Biochemist: Which surface of the target does this binder cover? The target is spermidine synthase from Sulfurimonas, and the sequence shown may be only one domain of it.

Target sequence: MKDFRYNEMMVHVPLCTHKEPNNVLIISSDAAPLVAEVQKHIDDISCDVISADANALREVEDNKYDVVISELEHDAAVLAHISRVLNEEGLVVLPVSPLKNVDENSTTFSILGKYAKIVMPFRSGGCTTAVLASKEYHPTADIILNRADLLDSLEYYNSDIHPASFAMGNDVRKNYKGIIKN

The binder is a 66-residue minibinder.

Starting design: SAEFEARKRILLEHVARIVAKGGVSPKNLRTLAKIRERVQNASEEYLNPRKFMLLQEKLSEIEAAQ

Here is the predicted structure of the unmutated complex.
Amino acid sequence: MKDFRYNEMMVHVPLCTHKEPNNVLIISSDAAPLVAEVQKHIDDISCDVISADANALREVEDNKYDVVISELEHDAAVLAHISRVLNEEGLVVLPVSPLKNVDENSTTFSILGKYAKIVMPFRSGGCTTAVLASKEYHPTADIILNRADLLDSLEYYNSDIHPASFAMGNDVRKNYKGIIKN
Amino acid sequence: SAEFEARKRILLEHVARIVAKGGVSPKNLRTLAKIRERVQNASEEYLNPRKFMLLQEKLSEIEAAQ
Repeated sequence: MKDFRYNEMMVHVPLCTHKEPNNVLIISSDAAPLVAEVQKHIDDISCDVISADANALREVEDNKYDVVISELEHDAAVLAHISRVLNEEGLVVLPVSPLKNVDENSTTFSILGKYAKIVMPFRSGGCTTAVLASKEYHPTADIILNRADLLDSLEYYNSDIHPASFAMGNDVRKNYKGIIKN
Repeated sequence: SAEFEARKRILLEHVARIVAKGGVSPKNLRTLAKIRERVQNASEEYLNPRKFMLLQEKLSEIEAAQ
């Protein structure tokens, strides 16, 4: 079972960033904890689940989802398909390596930057790191505070930790100059 | 407290009025059902004056869309 901090951050960061997250896709071999977090939102959100399998992702239709939450191991092809299934205002979150792993993460962030105008890593709870890539909405400037504040039964996520999770020291930030897109 | 019970009562009556008027989209009916459940089961800690205001604003938005 995944950590509650990770589950909450991977769901609520993107769902409180997107202006109107009506259609969510979860790509995971253990989606139940993530679906449970989506269901904590007061708005009615359509949540589809597919297995963590590149073939399953290839079958998903174009331009359907506002938000993708992916646990599928990613390469250039997977990232391209995630961008394809997102609509024009869509955004994705996916786990990445620790930020000290600059070469690996730079490859991932650069590929995402081909499709998204915003590419921003964040601490997804505990010792884990994720990236948000967004075609339209900015995760700290566009945070929907009222939506975050109406969530109930959370152990970790709140409207304070959400923007703080994107904060980075200059020693880390310098390694991603020109690659992270704020 | 009497204030908490009043906040709860006001929100539940507002949901009922919206539903009774009719013309609510299926999406908004499901949202109203979630609001009703959350308010019915709310602790006093959750349903503080700020949460009350936010829920009132949400209900007003749904009502305006009728």

Structural biologist: It covers two neighboring stretches of the target, Gln39 to Asp44 and Asn146 to Asp152, with Asn22 close by. The surface is strongly acidic, with Asp43, Asp44, Asp149 and Asp152, but Ile42, Leu150 and Leu151 add greasy spots. Binder helix 2 lies mostly along the first stretch and helix 3 mostly along the second, with a loop between them. Every structure and every effect on binding discussed here is a computer prediction; nothing has been measured.

Biochemist: The first trial is R38F + K51N, one edit on helix 2 and one on helix 3. What happens?

Structural biologist: Predicted affinity is much lower, so the starting sequence remains the working design. Arg38 hydrogen-bonds to the backbone of Lys40 and Leu150 and rests on Ile42; Phe38 keeps only packing, on Lys40 and Ile42. Lys51 hydrogen-bonds to the Asp149 backbone and packs against Asp149 and Leu150, while Asn51 touches only Leu150. The likely reason is that two positive charges leave an acidic surface, though the pair can't be separated.

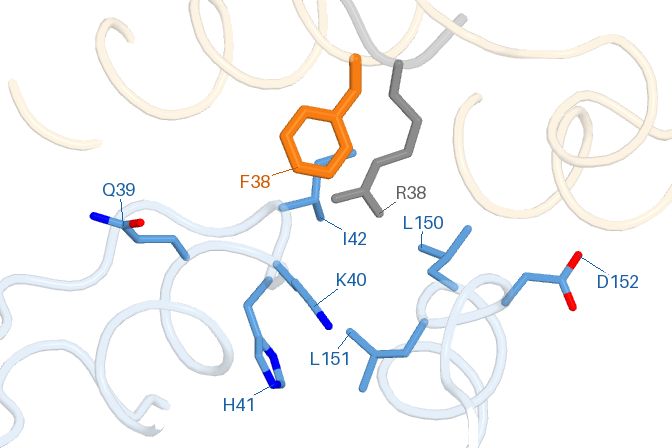
Close-up of R38F, with the old side chain in gray, the new one in orange and target residues, including Lys40, Ile42 and Leu150, in blue. Here and below, any dashes link polar atoms that lie close in one sampled model; the description keeps to bonds found in a majority of the models.

Biochemist: Next, Y46D, alone, in the loop between helices 2 and 3.

Structural biologist: Predicted affinity is about the same, and the edit is not carried forward. Tyr46 hydrogen-bonds to the Leu150 backbone and packs on Asp152. Asp46 gives that up and puts a negative charge near Asp152. Elsewhere, Arg38 gains a salt bridge with Asp152 and loses its bond to the Lys40 backbone, while Lys51 loses its contacts with Asp149. Perhaps the new salt bridge offsets the losses.

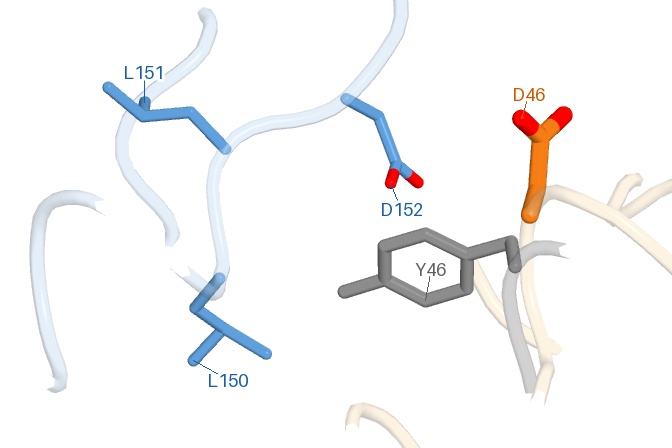
Close-up of Y46D near target residues Leu150, Leu151 and Asp152.

Biochemist: Then K34R + R38V, two edits on helix 2.

Structural biologist: This pair is expected to hurt, so the working design stands. Lys34 hydrogen-bonds to the backbone of Gln39 and His41; Arg34 bonds to that of His41 and Asp43, and both pack on Ile42. At 38, Arg's backbone hydrogen bonds disappear and Val38 scarcely reaches Ile42. The short, uncharged valine looks like the larger loss, but that is an inference from a double edit.

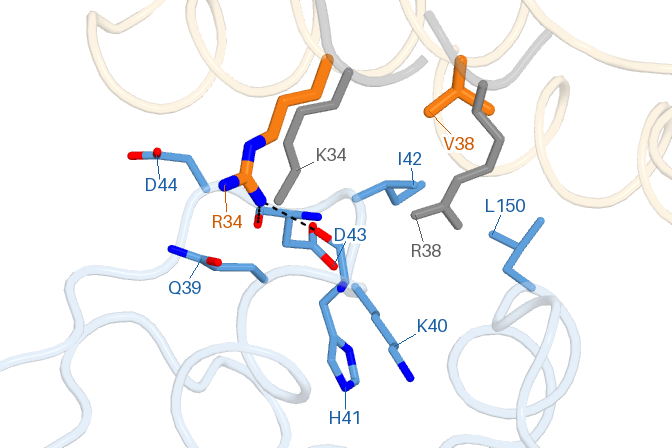
Close-up of K34R and R38V near target residues Gln39, His41, Ile42 and Leu150.

Biochemist: L54Y comes next, a single edit on helix 3.

Structural biologist: Predicted affinity is lower, and Leu54 stays. Leu54 packs on Asn146 and Leu150. Tyr54 keeps both contacts and even adds a hydrogen bond to Asn146, yet binder Lys51 loses its hydrogen bond and packing at Asp149. A bulkier side chain may be disturbing its neighbor, so a gained hydrogen bond is no guarantee of a gain overall.

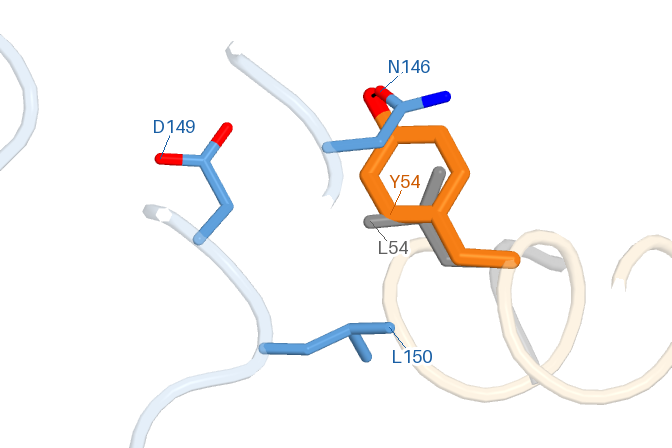
Close-up of L54Y near target residues Asn146, Asp149 and Leu150.

Biochemist: Now E37V + R38K, neighbors on helix 2.

Structural biologist: The pair is expected to help, and both edits enter the working design. Residue 37 has no steady contact with the target before or after. Arg38 trades its backbone hydrogen bonds to Lys40 and Leu150 for a Lys38 salt bridge with Asp152, keeping its packing on Ile42. Lys51 also loses its hydrogen bond to the Asp149 backbone. Pairing a positive charge with Asp152 is a plausible reason, but E37V could contribute too.

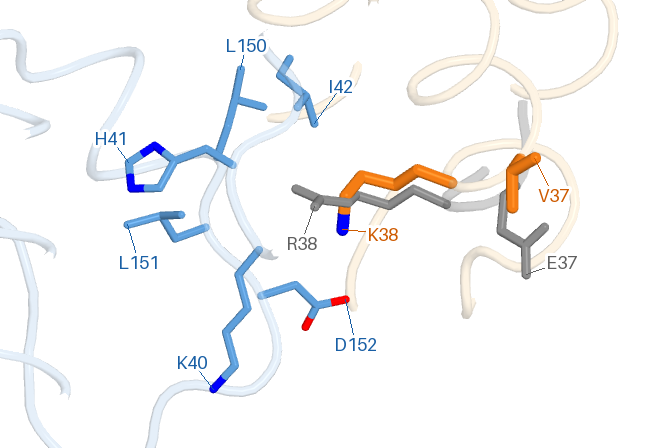
Close-up of R38K and E37V near target residues Lys40, Ile42, Leu150 and Asp152.

Biochemist: With Val37 and Lys38 in place, the next trial is R50K + K51T, at the start of helix 3.

Structural biologist: Predicted affinity is higher again, and both edits are kept. Lys50 preserves the salt bridge that Arg50 makes with Asp149. Thr51 gives up nearly all of Lys51's packing on Asp149 and Leu150. Tyr46 gains packing on Leu150, while Lys38 loses its contact with Ile42. These contacts don't clearly explain the improvement, and the trial doesn't say which edit matters.

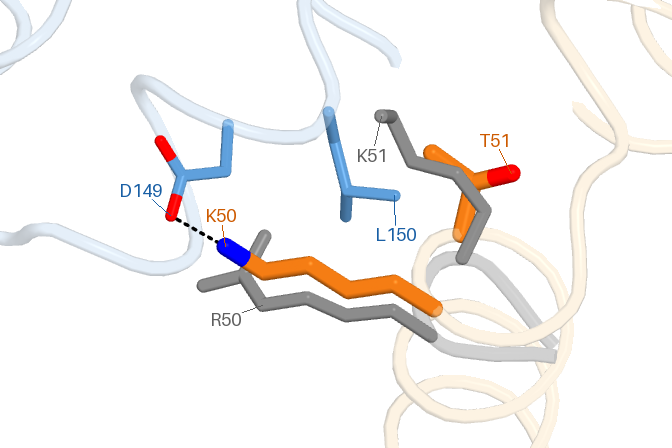
Close-up of R50K and K51T near target residues Asp149 and Leu150.

Biochemist: What about Q40E, near the end of helix 2?

Structural biologist: It makes essentially no difference to predicted affinity, and Gln40 stays. Neither Gln40 nor Glu40 has a steady contact with the target, which fits the flat result.

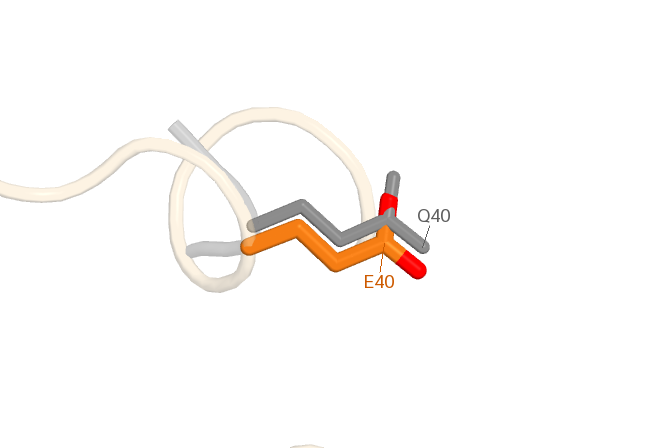
Close-up of Q40E, with no target residue close enough to be drawn.

Biochemist: Y46R + T51F changes the loop and helix 3 together.

Structural biologist: This one is expected to hurt badly, and the working design is unchanged. Tyr46's hydrogen bond to the Leu150 backbone and its packing on Leu150 and Asp152 give way to an Arg46 that only grazes Asp152 and Ser153. Phe51 finds little more than the edge of Asp152. Lys38 and Asn48 pick up backbone hydrogen bonds, to Leu150 and Asp149, but Lys50 loses its salt bridge with Asp149. Losing that charge pairing may be part of the cost.

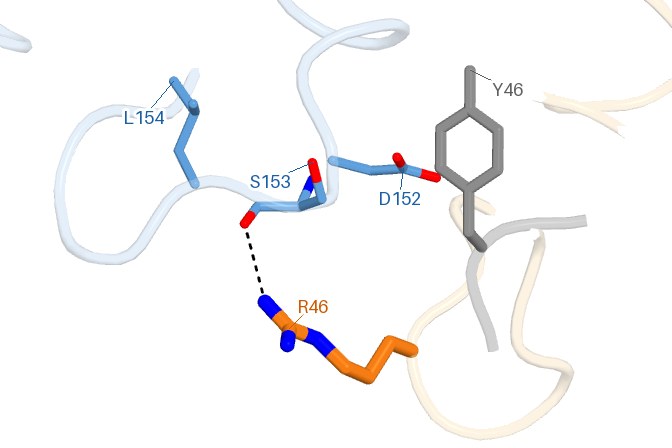
Close-up of Y46R near target residues Asp152, Ser153 and Leu154, with the old binder laid onto the new pose.

Biochemist: On to K27E + R30I, both on helix 2.

Structural biologist: Predicted affinity drops sharply, so Lys27 and Arg30 remain. Lys27 hydrogen-bonds to Asn22 and to the Asp44 backbone; Glu27 only packs on Asp44. Arg30 pairs its charge with Asp44, whereas Ile30 offers packing alone. Lys38's salt bridge with Asp152 is lost as well. Swapping two positive charges for a negative and a neutral one beside an aspartate is a likely reason.

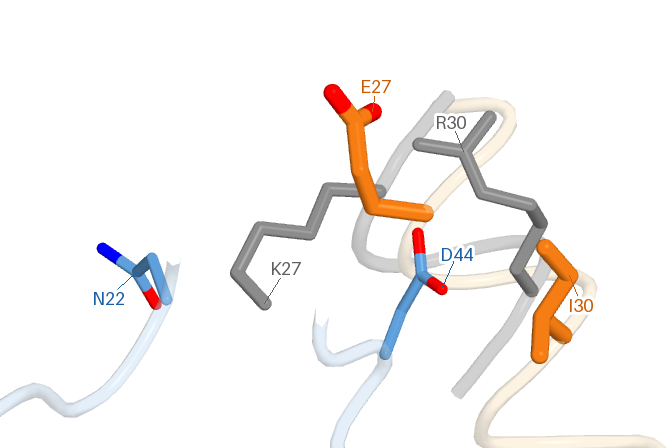
Close-up of K27E and R30I near target residues Asn22 and Asp44.

Biochemist: K34Y + Y46K moves an aromatic onto helix 2 and a lysine into the loop.

Structural biologist: It is predicted to be far worse, and neither edit is kept. In the working design, Lys34 hydrogen-bonds to the backbone of Gln39, His41 and Asp43 and packs on Ile42, while Tyr46 holds Leu150 and Asp152. For the variant, the model settles on no trustworthy placement, so its new contacts can't be read and the cause stays open.

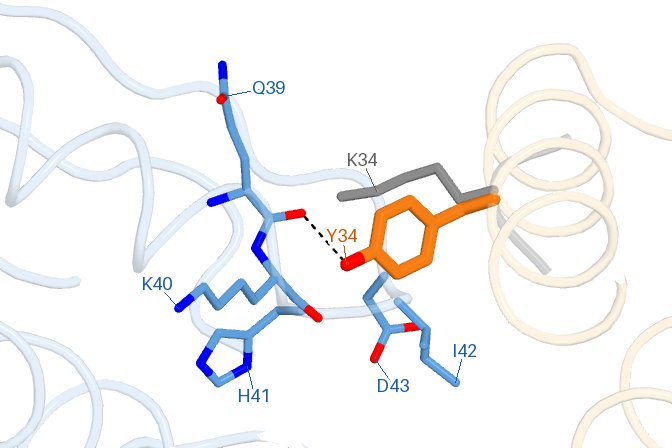
Close-up of K34Y near target residues Gln39, His41, Ile42 and Asp43.

Biochemist: K58R is a single edit, farther along helix 3.

Structural biologist: Predicted affinity is higher, and Arg58 joins the working design. Lys58 makes a salt bridge with Asp43; Arg58 keeps it and also packs on Ile42. Lys27 gains packing on Asn22, and Leu54 on Asp149. The larger arginine probably helps by serving the acid and the greasy residue at once, and here the edit stands alone.

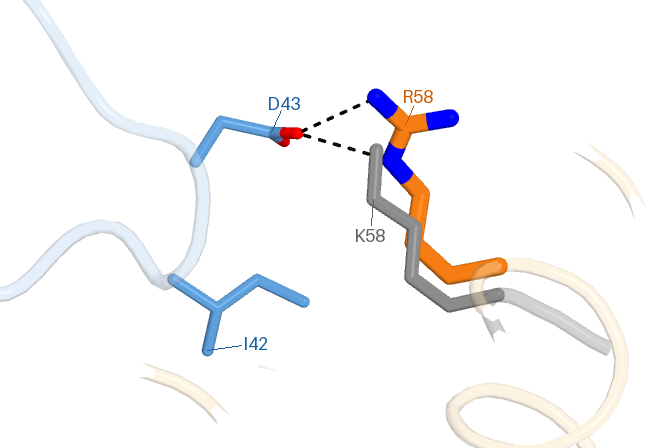
Close-up of K58R near target residues Ile42 and Asp43.

Biochemist: Next, R30Q + K34R, on helix 2.

Structural biologist: The pair is expected to hurt, and the working design holds. Gln30 still packs on Asp44 but can't form Arg30's salt bridge. Arg34 keeps Lys34's contacts, adding a hydrogen bond to the Ile42 backbone and packing on Asp44. Arg58, meanwhile, loses its packing on Ile42. The missing charge at 30 is the likelier problem, though the two edits aren't separated.

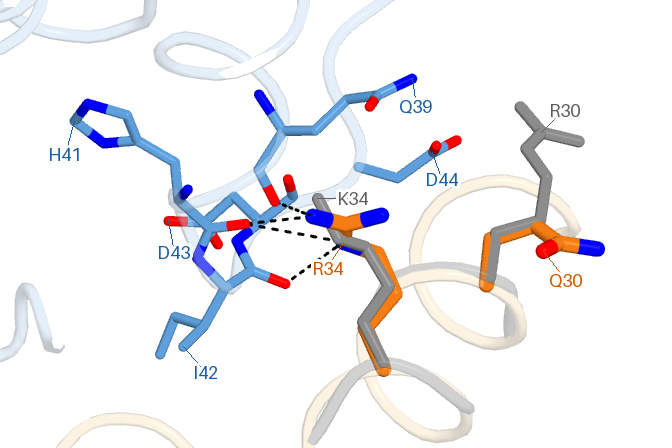
Close-up of K34R and R30Q near target residues Gln39, His41, Ile42, Asp43 and Asp44.

Biochemist: K50L + L55Q puts a greasy residue at 50 and a polar one at 55, both on helix 3.

Structural biologist: Predicted affinity is much lower, and both edits are dropped. Lys50 has a salt bridge with Asp149, and Leu55 packs on Leu150. The variant has no dependable predicted placement, so its contacts can't be compared. Still, each edit mismatches its old partner: leucine can't pair with an acid, and glutamine suits a leucine poorly.

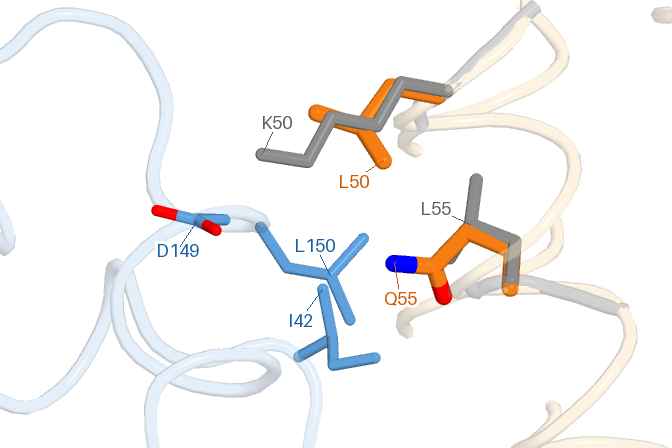
Close-up of L55Q and K50L near target residues Ile42, Asp149 and Leu150, with the variant laid onto the earlier design's pose.

Biochemist: Y46H + K50Y returns to the loop and the start of helix 3.

Structural biologist: It is expected to hurt badly, leaving the working design as it was. His46 packs on Asp152 but loses Tyr46's contacts with Leu150. Tyr50 hydrogen-bonds to Asp149 and packs on it, without Lys50's salt bridge. Lys38 and Arg58 also lose packing, on Asp152 and Ile42, and Lys34 loses its bond to the Asp43 backbone. Loss of the charge at 50 probably contributes.

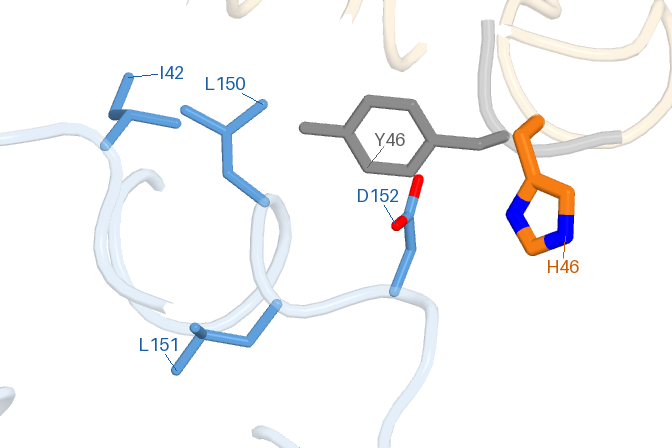
Close-up of Y46H near target residues Ile42, Leu150, Leu151 and Asp152.

Biochemist: And K50R by itself?

Structural biologist: Predicted affinity barely moves, and Lys50 stays. Arg50 keeps the salt bridge with Asp149 but not Lys50's packing on it. Either positive residue seems to serve here, presumably because the charge is what counts.

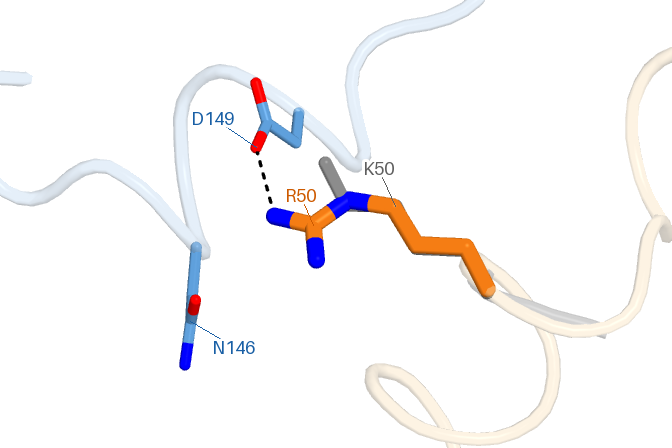
Close-up of K50R near target residues Asn146 and Asp149.

Biochemist: E57Q removes a negative charge from helix 3.

Structural biologist: The prediction is again level, so Glu57 stays. Both Glu57 and Gln57 merely brush Asn146, so there is little contact for the edit to change.

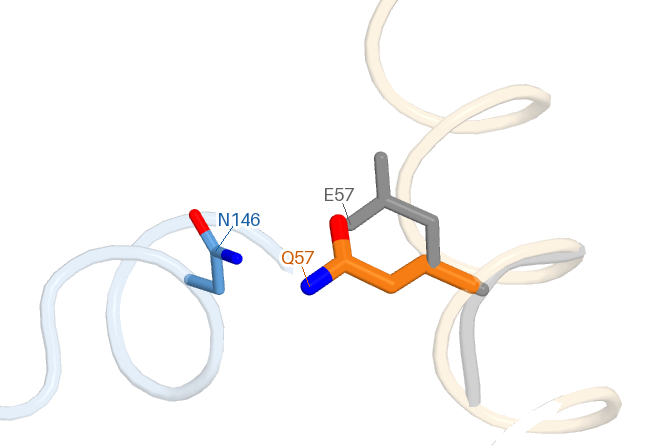
Close-up of E57Q near target residue Asn146.

Biochemist: R30Y + K38H changes two positions on helix 2.

Structural biologist: Predicted affinity is far lower, and neither edit is adopted. Tyr30 packs on Asp43 and Asp44 but forms no salt bridge. His38 packs on Ile42 and gives up Lys38's salt bridge with Asp152. Thr31 also shifts its hydrogen bond from the Asp44 backbone to that of Ile42. The likely reason is that more packing doesn't replace two lost charge pairings.

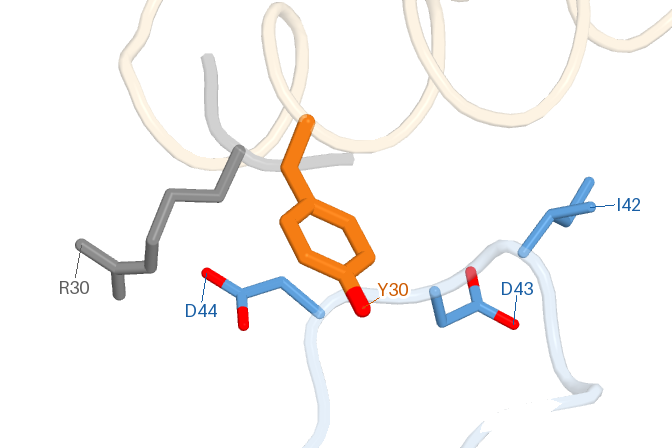
Close-up of R30Y near target residues Ile42, Asp43 and Asp44.

Biochemist: Then K38R + Y46W, on helix 2 and in the loop.

Structural biologist: Predicted affinity is lower, and the working design stays put. Arg38 turns to the backbone of Gln39 and Lys40 and packs on Lys40, abandoning the salt bridge with Asp152. Trp46 keeps the hydrogen bond to the Leu150 backbone and the packing on Asp152, but not the packing on Leu150. Arginine ending up beside a target lysine, away from the aspartate, may explain some of this.

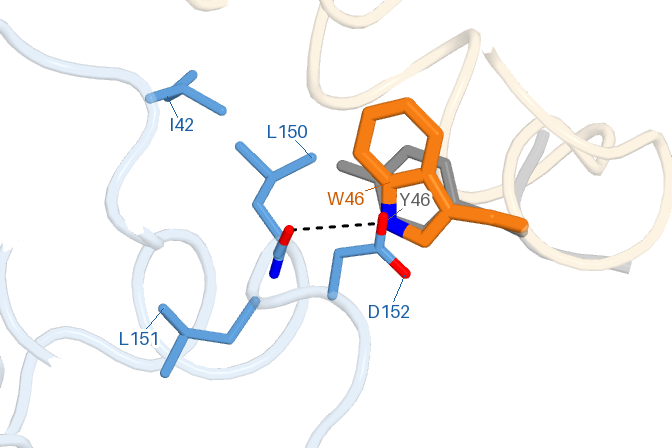
Close-up of Y46W near target residues Ile42, Leu150, Leu151 and Asp152.

Biochemist: So where does the series end?

Structural biologist: The best design is the one that stands after K58R. It carries E37V, R38K, R50K, K51T and K58R, and its predicted affinity is far higher than the starting design's.

Final design: SAEFEARKRILLEHVARIVAKGGVSPKNLRTLAKIRVKVQNASEEYLNPKTFMLLQERLSEIEAAQ

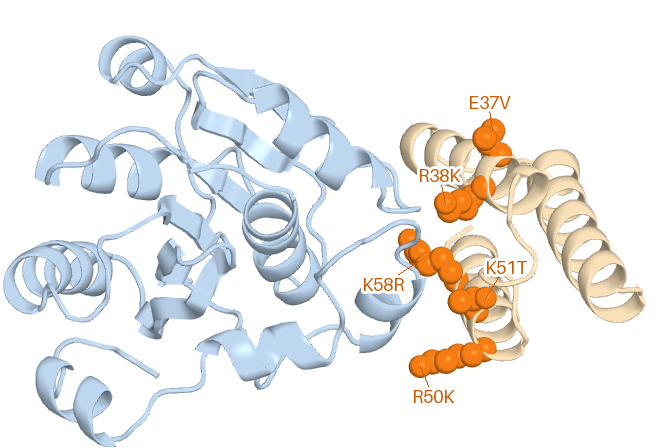
The whole final complex, with the target in pale blue, the binder in pale orange and the side chains that differ from the start as orange spheres.

Biochemist: What does this target want from a binder, then?

Structural biologist: The predictions favor positive side chains set against its aspartates. Arg30 faces Asp44, Lys38 faces Asp152, Lys50 faces Asp149 and Arg58 faces Asp43. At 50, lysine and arginine come out level; at 58, arginine is favored over lysine. At 38, lysine looks best, but every test there came with a second edit. At 30, each uncharged replacement loses, also always in a pair.

Lys27 and Lys34 add hydrogen bonds to the target's backbone, and their replacements all sit in losing pairs, so keeping them is prudent rather than proven. Between the charges, the greasy residues matter: Ile35 packs on Ile42, and Leu54 and Leu55 pack on Leu150. Leu54 is favored over tyrosine in a clean test, while the case for Leu55 rests on one double edit.

Tyr46 is less certain. Aspartate there was neutral in the starting design, and the other replacements lost only alongside second edits. Positions 40 and 57 tolerate the single changes tried, so they offer little leverage. What to avoid is giving up a positive charge that faces an aspartate, or counting a new contact as a gain without checking what its neighbors lose.